# Substitutions in a minibinder against RimJ

The starting design is a 74-residue helical minibinder with no well-defined placement on its target, the ribosomal-protein-alanine acetyltransferase RimJ from Rubrivivax. All structures and binding outcomes here are computed predictions, not measurements.

Target: MPIETARLNLLTPEKVSAEAVQRYFVANRAFLAHWEPRRPDDYYDLPTISKMVETQQEQFRARTGVNFYLTRQGSAEVIGTIGFSNIVYGCFLSCFLGYRSSQGNEGQGLMQEALRAAIQWVFDSIALHRIEANVMPRNLASKRVLERLGFELEGSSRRYLKINDVWEDHQHYVLLNEGVE

Starting design: GITLEEARELAREIIGMVKEVLGPSKPGYRLYIRLKRILYRIQEMPDLDPEEVLEEVEEVYEDFLEEAEKKRRQ

Modelled complex:
């Protein structure tokens, strides 16, 4: 069930083709490499992408993972992703948030617009209490988005992930759901 | 040797124990957060050294056992 915002559709994995997802990751590989761990070369093959999307469809139905693919209104081109992973129910009610923009679509408030809607959906539909996003200290654009959405810095981890062959610190930003206290 | 999937499975199992035994207590929450952050590293880095990750998970398990013992005495 897709979510609509002023400028975007947030598509569930069952509403997106593996080919469109593959095109997104291939086209943005160099752009994303600044912020993400290196993927094996076969990650970008269509069979691998198809299995990832299929797995995400299963996770969405089971509410064990929530992934959205972003398109502009009137376009089928994927220009970003939003993922809520490691969802733990019971007394912790928490997940991790990861998101990706695309080259040429940054700096327009699109990701903030999409995240506001996606987070609201997650809080309303699966009643999670806590969302954590992990950001490199120098990723100022991402930190600004998180802060505008109400995330607060909770801590940091030194040499947390290896990004482009360098072990990078990450800061842990947290958003709490006031409606599920 | 061991695999990252095995380390991931152990971390998830320990989270289950933390939830059941310690619940939403401060010690339980801290142990849970440590395990979640290890799981995030496994998720993001398929090339992590499984033995190093397992050692991190085992350290949390040892701390869990200590906290569980404290709770039983109370």
């Amino acid at each position: 069930m897709p979510i609509e915002t002023a400028r975007l559709n947030l598509l569930t994995p069952e509403k997106v083709s593996a080919e469109a997802v593959q095109r997104y990751f291939v086209a943005n590989r160099a752009f994303l490499a600044h912020w993400e761990p290196r993927r094996p070369d076969d990650y970008y093959d269509l069979p691998t992408i198809s299995k990832m999307v299929e797995t995400q469809q299963e996770q969405f139905r089971a509410r064990t993972g929530v992934n959205f693919y972003l398109t502009r209104q009137g376009s089928a081109e994927v220009i970003g992703t939003i993922g809520f992973s490691n969802i733990v129910y019971g007394c912790f009610l928490s997940c991790f948030l990861g998101y990706r923009s695309s080259q040429g679509n940054e700096g327009q408030g699109l990701m903030q617009e999409a995240l506001r809607a996606a987070i609201q959906w997650v809080f309303d539909s699966i009643a999670l209490h806590r969302i954590e996003a992990n950001v490199m200290p120098r990723n100022l654009a991402s930190k600004r988005v998180l802060e505008r959405l109400g995330f607060e810095l909770e801590g940091s981890s030194r040499r947390y992930l290896k990004i482009n062959d360098v072990w990078e610190d990450h800061q842990h930003y947290v958003l709490l759901n006031e409606g599920v206290e | 040797g061991i695999t990252l999937e095995e380390a991931r499975e152990l971390a998830r199992e320990i989270i289950g124990m933390v939830k059941e035994v310690l619940g939403p207590s401060k010690p339980g929450y801290r142990l849970y957060i440590r395990l979640k952050r290890i799981l995030y590293r496994i998720q993001e880095m398929p090339d992590l050294d499984p033995e190093e990750v397992l050692e991190e998970v085992e350290e949390v398990y040892e701390d869990f056992l200590e906290e569980a013992e404290k709770k039983r005495r109370q």

Substitutions are always in the binder, and each variant is built on the best design so far.

## 1. Y32F/I33R

Would Y32F/I33R be expected to raise or lower binding? Neither; it likely leaves binding about unchanged. In helix 2, F32 rests against target V88, F92 and S94, and R33 forms a salt bridge with target E154. These plausible contacts bring no net gain, so the starting design stays.

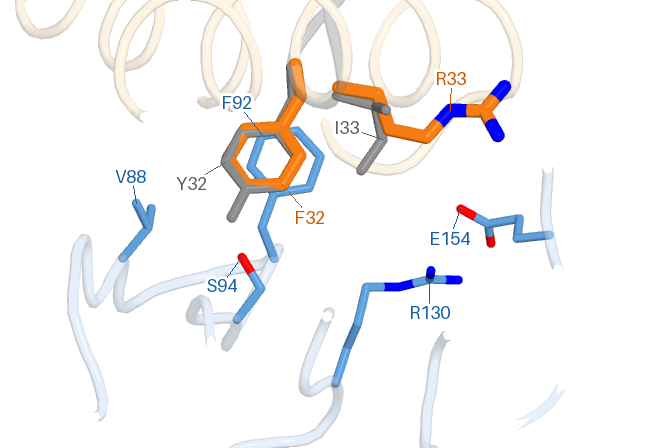
Y32F/I33R, with old side chains gray, new ones orange, and target V88, F92, S94, R130 and E154 blue. Each close-up shows one of several predicted models, with close polar atoms joined by dashes; the text follows the consensus of the predictions, so the two can differ.

## 2. R37E

Is R37E a predicted upgrade? No, a downgrade. It reverses a charge on helix 2, but neither version has a reliable placement, so contacts cannot explain the loss.

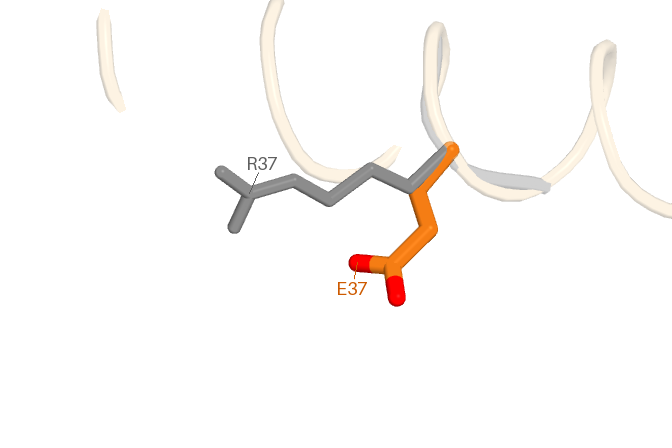
R37E, with the old binder laid onto the new pose and no target residue near enough to draw.

## 3. Q43N

What outcome would you anticipate for Q43N? A decline in predicted binding. Asparagine keeps this helix 2 amide but shortens its reach. With neither version settling on the target, the cause remains uncertain.

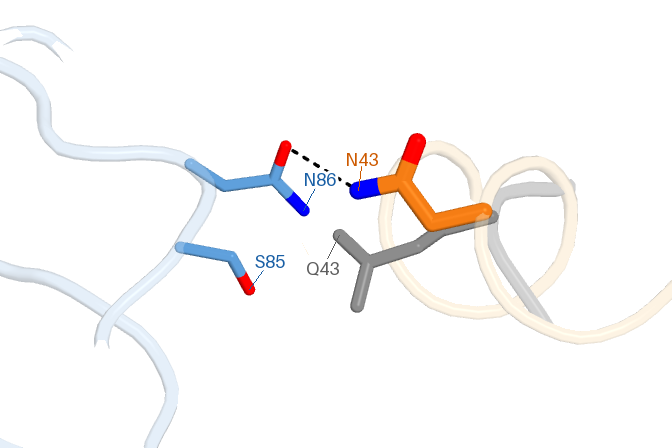
Q43N beside target S85 and N86.

## 4. Y32F/K36M

If the binder carried Y32F/K36M, would its modelled binding get stronger? Yes, much stronger. Helix 2 now docks, with F32 against target V88, F92 and S94, and M36 against target N86, V88 and F96. Shedding a hydroxyl and a charge probably suits this largely nonpolar patch, though the pair does not separate their contributions. Both are carried forward.

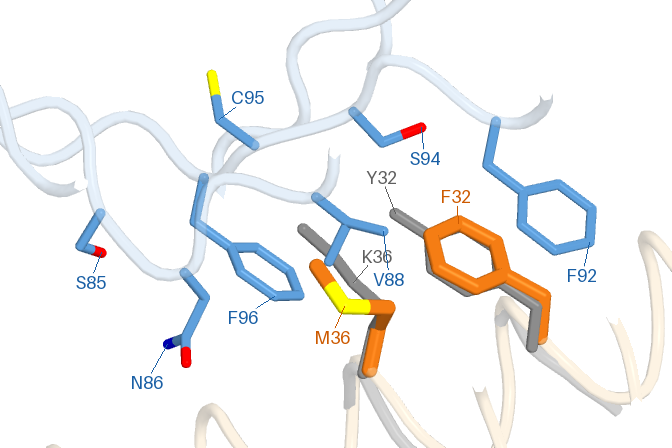
Y32F/K36M among target N86, V88, F92, S94 and F96.

## 5. Y29R/F32D

Does Y29R/F32D raise predicted binding? It doesn't; it lowers it sharply. Beforehand, binder Y29 in helix 2 touches target F92 and hydrogen-bonds to target R130, while binder F32 covers the adjoining nonpolar patch. With both rings replaced by charges, the binder loses its defined placement. Burying charge is probably costly here, but either substitution could be responsible.

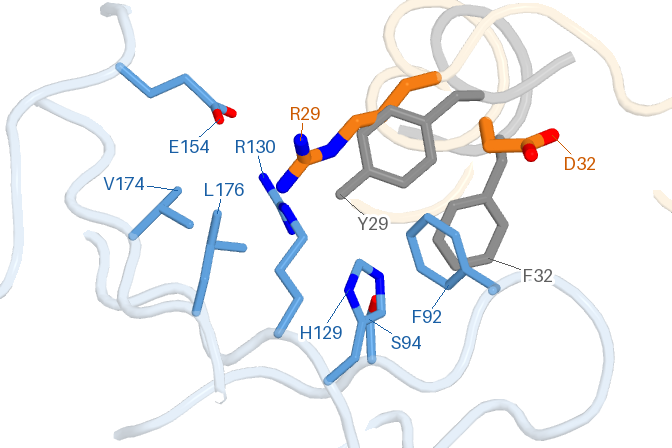
Y29R/F32D near target F92, S94, R130 and E154.

## 6. M36V

Is M36V predicted to outperform the best design so far? No, it is on par. Methionine reaches target N86, V88 and F96, whereas valine keeps only F96. A smaller nonpolar side chain apparently suffices. M36 stays.

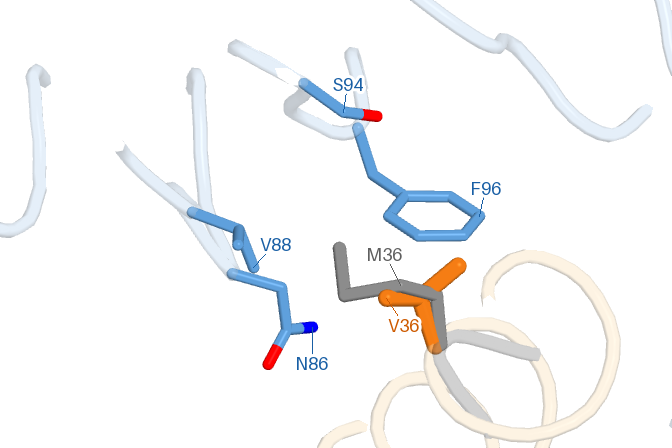
M36V with target N86, V88, S94 and F96.

## 7. R41I

Should R41I be expected to raise or lower binding? Lower it, most likely by a lot. This helix 2 arginine lies along target Y160 and L161 and hydrogen-bonds to the Y160 backbone. Isoleucine only touches Y160, suggesting that arginine's reach and hydrogen-bonding tip matter.

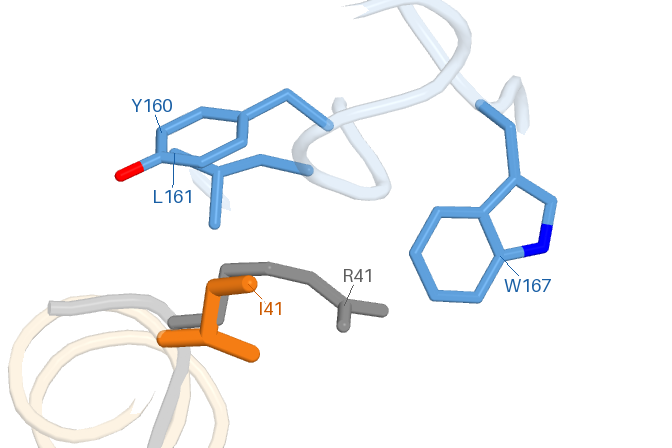
R41I beside target Y160, L161 and W167.

## 8. I33L

Is I33L an upgrade in predicted binding? No, more of a sidegrade. Isoleucine leans on target R130, while leucine only grazes target R130, E132 and E154. The exact shape seems to matter little beside these charged residues, and I33 stays.

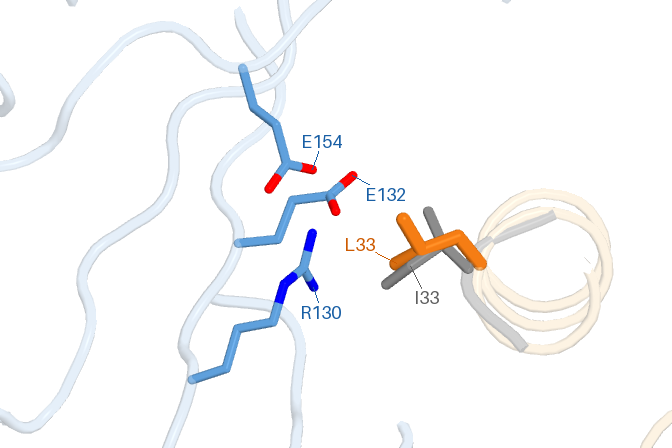
I33L near target R130, E132 and E154.

## 9. M45Y

What would you anticipate from M45Y? A steep decline in modelled binding. From the loop after helix 2, methionine nestles among target P37, L161, K162 and W167. Tyrosine keeps only K162 and W167, and binder R37 loses contact with target Y160. A rigid ring probably fits this space less well than a flexible chain.

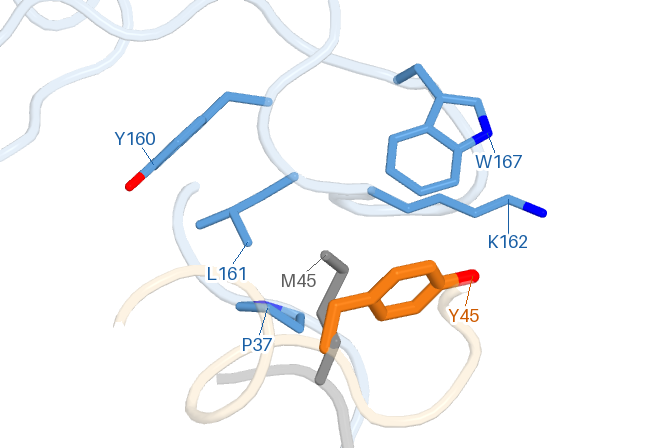
M45Y among target P37, Y160, L161, K162 and W167.

## 10. G28I/E44L

Would G28I/E44L make predicted binding stronger? No, it would weaken instead. In helix 2, G28 brushes target F92, but I28 finds no lasting partner; L44 touches target L161 as glutamate does. Binder K19 and L48 gain contacts with target V88 and W167, respectively. However, K19 loses target C91 and its hydrogen bond to the target Y89 backbone, and binder Y29 loses its hydrogen bond to target R130. These losses may outweigh the gains, but neither substitution can be blamed alone.

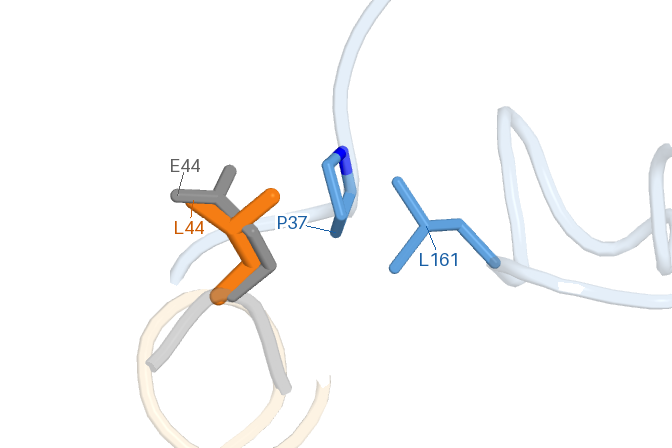
E44L beside target P37 and L161.

## 11. L48P

Does L48P raise computed binding? It doesn't; it lowers it. This loop leucine only skims target W167, and proline makes no consistent contact. Yet binder R41 loses its hydrogen bond to target Y160, and binder M45 loses target P37 and K162. Proline's constrained backbone may reshape the loop and displace these neighbours.

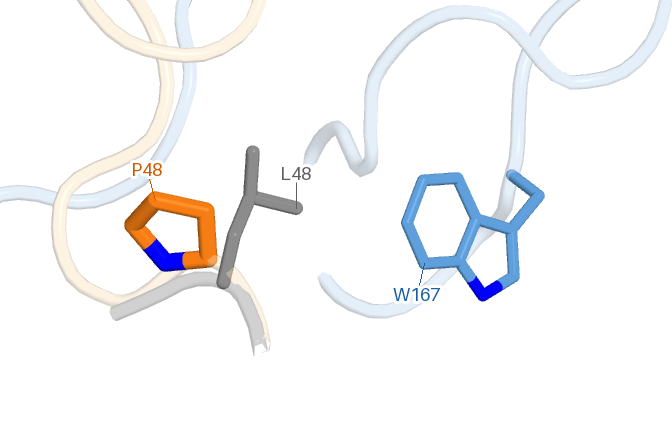
L48P near target W167.

## 12. K19D

Is it correct that K19D outperforms the best design so far in predicted binding? Correct. In helix 1, lysine touches target C91 and F92 and hydrogen-bonds to the target Y89 backbone. Aspartate sits against target G90 and C91, bonding to the C91 backbone. New hydrogen bonds also link binder R12 to the target I87 backbone and binder Y29 to target E154. A short acceptor may seat the binder better against this loop. D19 is carried forward.

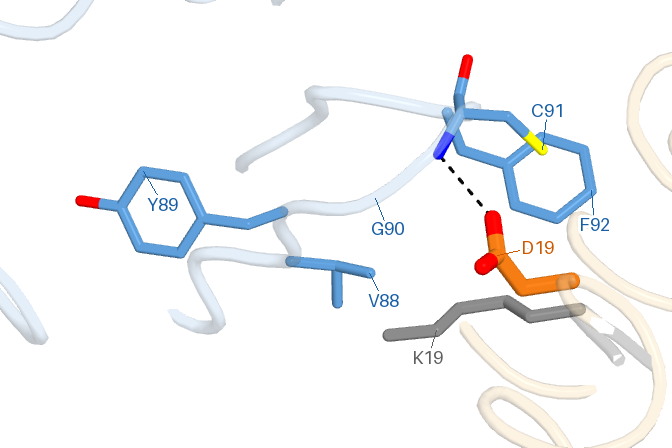
K19D with target V88, Y89, G90, C91 and F92.

## 13. F32Y

Would F32Y be expected to raise or lower binding? Lower it, most likely, and greatly. Tyrosine still meets target V88, F92 and S94, even adding a hydrogen bond to S94. But binder Y29 no longer lies against target R130, nor binder M36 against target S94. The hydroxyl may crowd the interface or be costly to bury. This reversal isolates the value of F32.

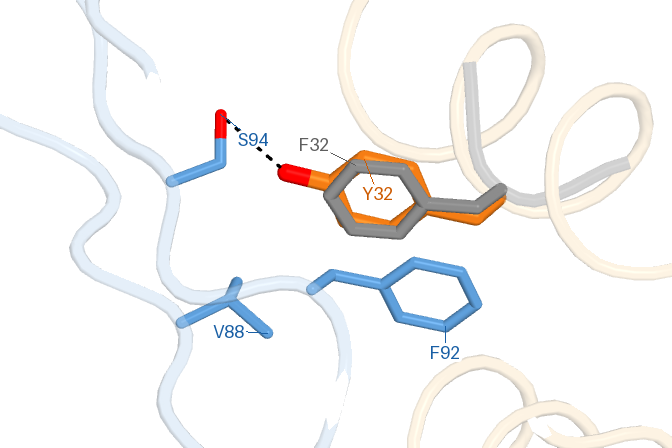
F32Y against target V88, F92 and S94.

## 14. D19R/L39E

Is D19R/L39E a predicted upgrade? No, a major downgrade. Arginine touches target C91 but lacks aspartate's bond to its backbone, and the hydrogen bonds from binder R12 and Y29 to target I87 and E154 disappear. Binder R37 gains contact with target E132. Position 39 in helix 2 only grazes target N86 either way, so the contacts point toward D19R without isolating it.

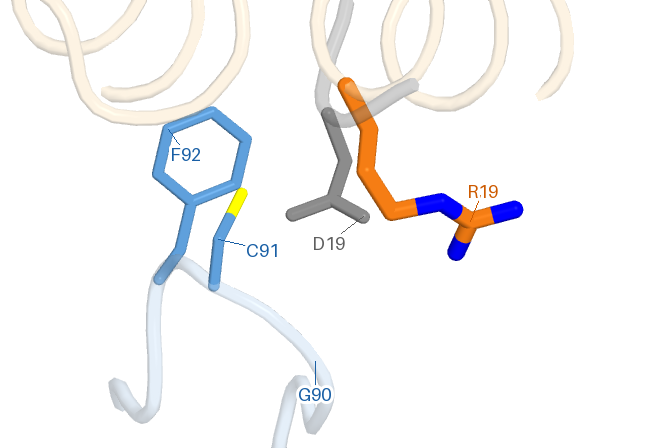
D19R beside target G90, C91 and F92.

## 15. Y40F

If you tried Y40F, what would you anticipate? A decline in predicted binding. Either ring at this helix 2 position contacts target F96, N134 and Y160, so local contacts do not explain it. Binder Y29 loses its hydrogen bond to target E154, which may contribute.

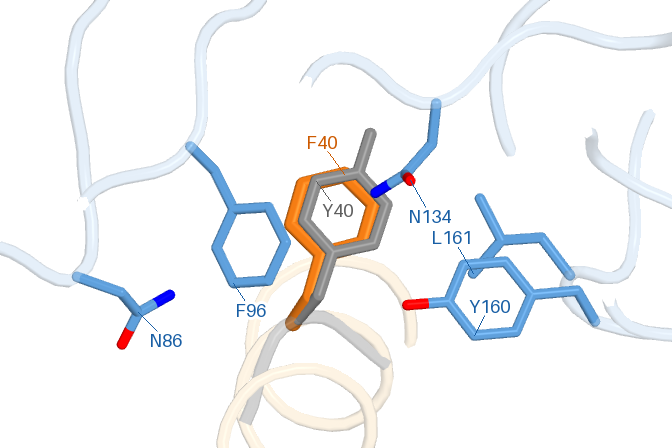
Y40F with target F96, N134 and Y160.

## 16. Y40M

With Y40M, would modelled binding get stronger? No, it would stay about the same. Methionine keeps target F96 and Y160 while giving up N134. Neither ring nor hydroxyl seems essential, perhaps because a flexible chain can adapt to the site. Y40 stays.

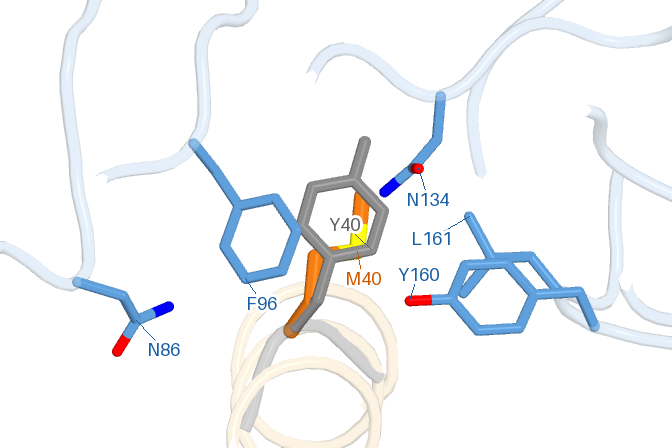
Y40M among target F96, N134 and Y160.

## 17. E44M

Does E44M raise predicted binding? It does. Glutamate touches only target L161, while methionine also reaches target P37. A long, uncharged chain plausibly suits these nonpolar partners; leucine, tried alongside G28I, does not make the P37 contact. M44 is kept.

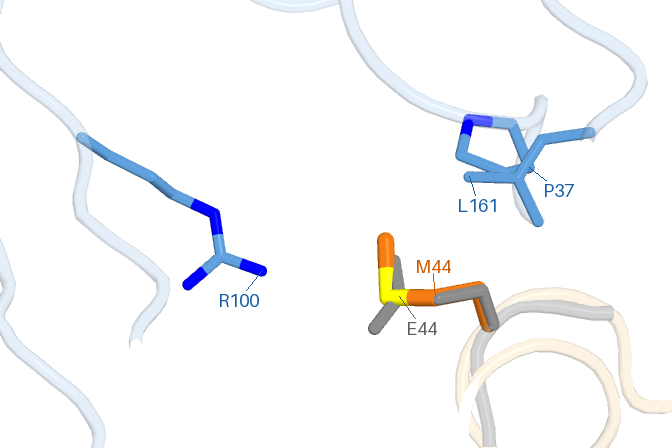
E44M beside target P37, R100 and L161.

## What RimJ wants from a binder

The best design overall carries K19D/Y32F/K36M/E44M. It ranks far above the start and has a confidently predicted interface.

Final design: GITLEEARELAREIIGMVDEVLGPSKPGYRLFIRLMRILYRIQMMPDLDPEEVLEEVEEVYEDFLEEAEKKRRQ

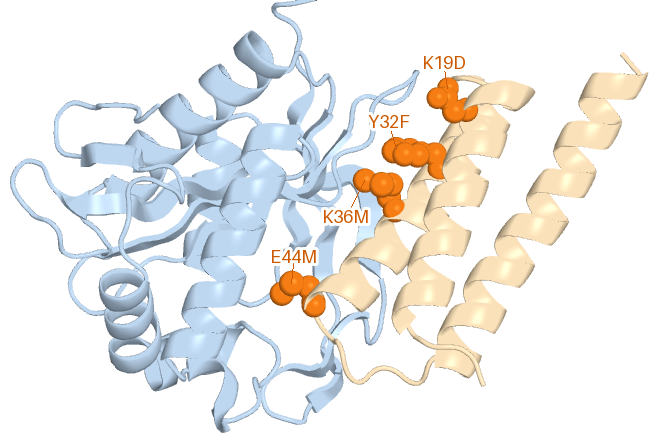
The final complex, with the target pale blue, the binder pale orange and side chains that differ from the start as orange spheres.

The predictions favor an interface carried by helix 2 and the following loop. They prefer phenylalanine at binder position 32, against target V88 and F92. Near target F96, they accept methionine or valine at 36 and tyrosine or methionine at 40. Flexible methionines at 44 and 45 suit target P37 and L161.

Polar contacts surround this core. The predictions favor binder D19 and R41, which bond to the target backbone at C91 and Y160. They also support keeping binder Y29, R37 and Q43. In the final model, Y29 hydrogen-bonds to target R130 and E154, R37 forms salt bridges with target E132 and E154, and Q43 hydrogen-bonds to target S85 and N86.

In the binder, the predictions disfavor tyrosine at 32 or 45, phenylalanine at 40, charge reversal at 37, isoleucine at 41, a shorter amide at 43 and proline at 48. Y29R/F32D, G28I/E44L and D19R/L39E are also best avoided, though each is judged only as a pair.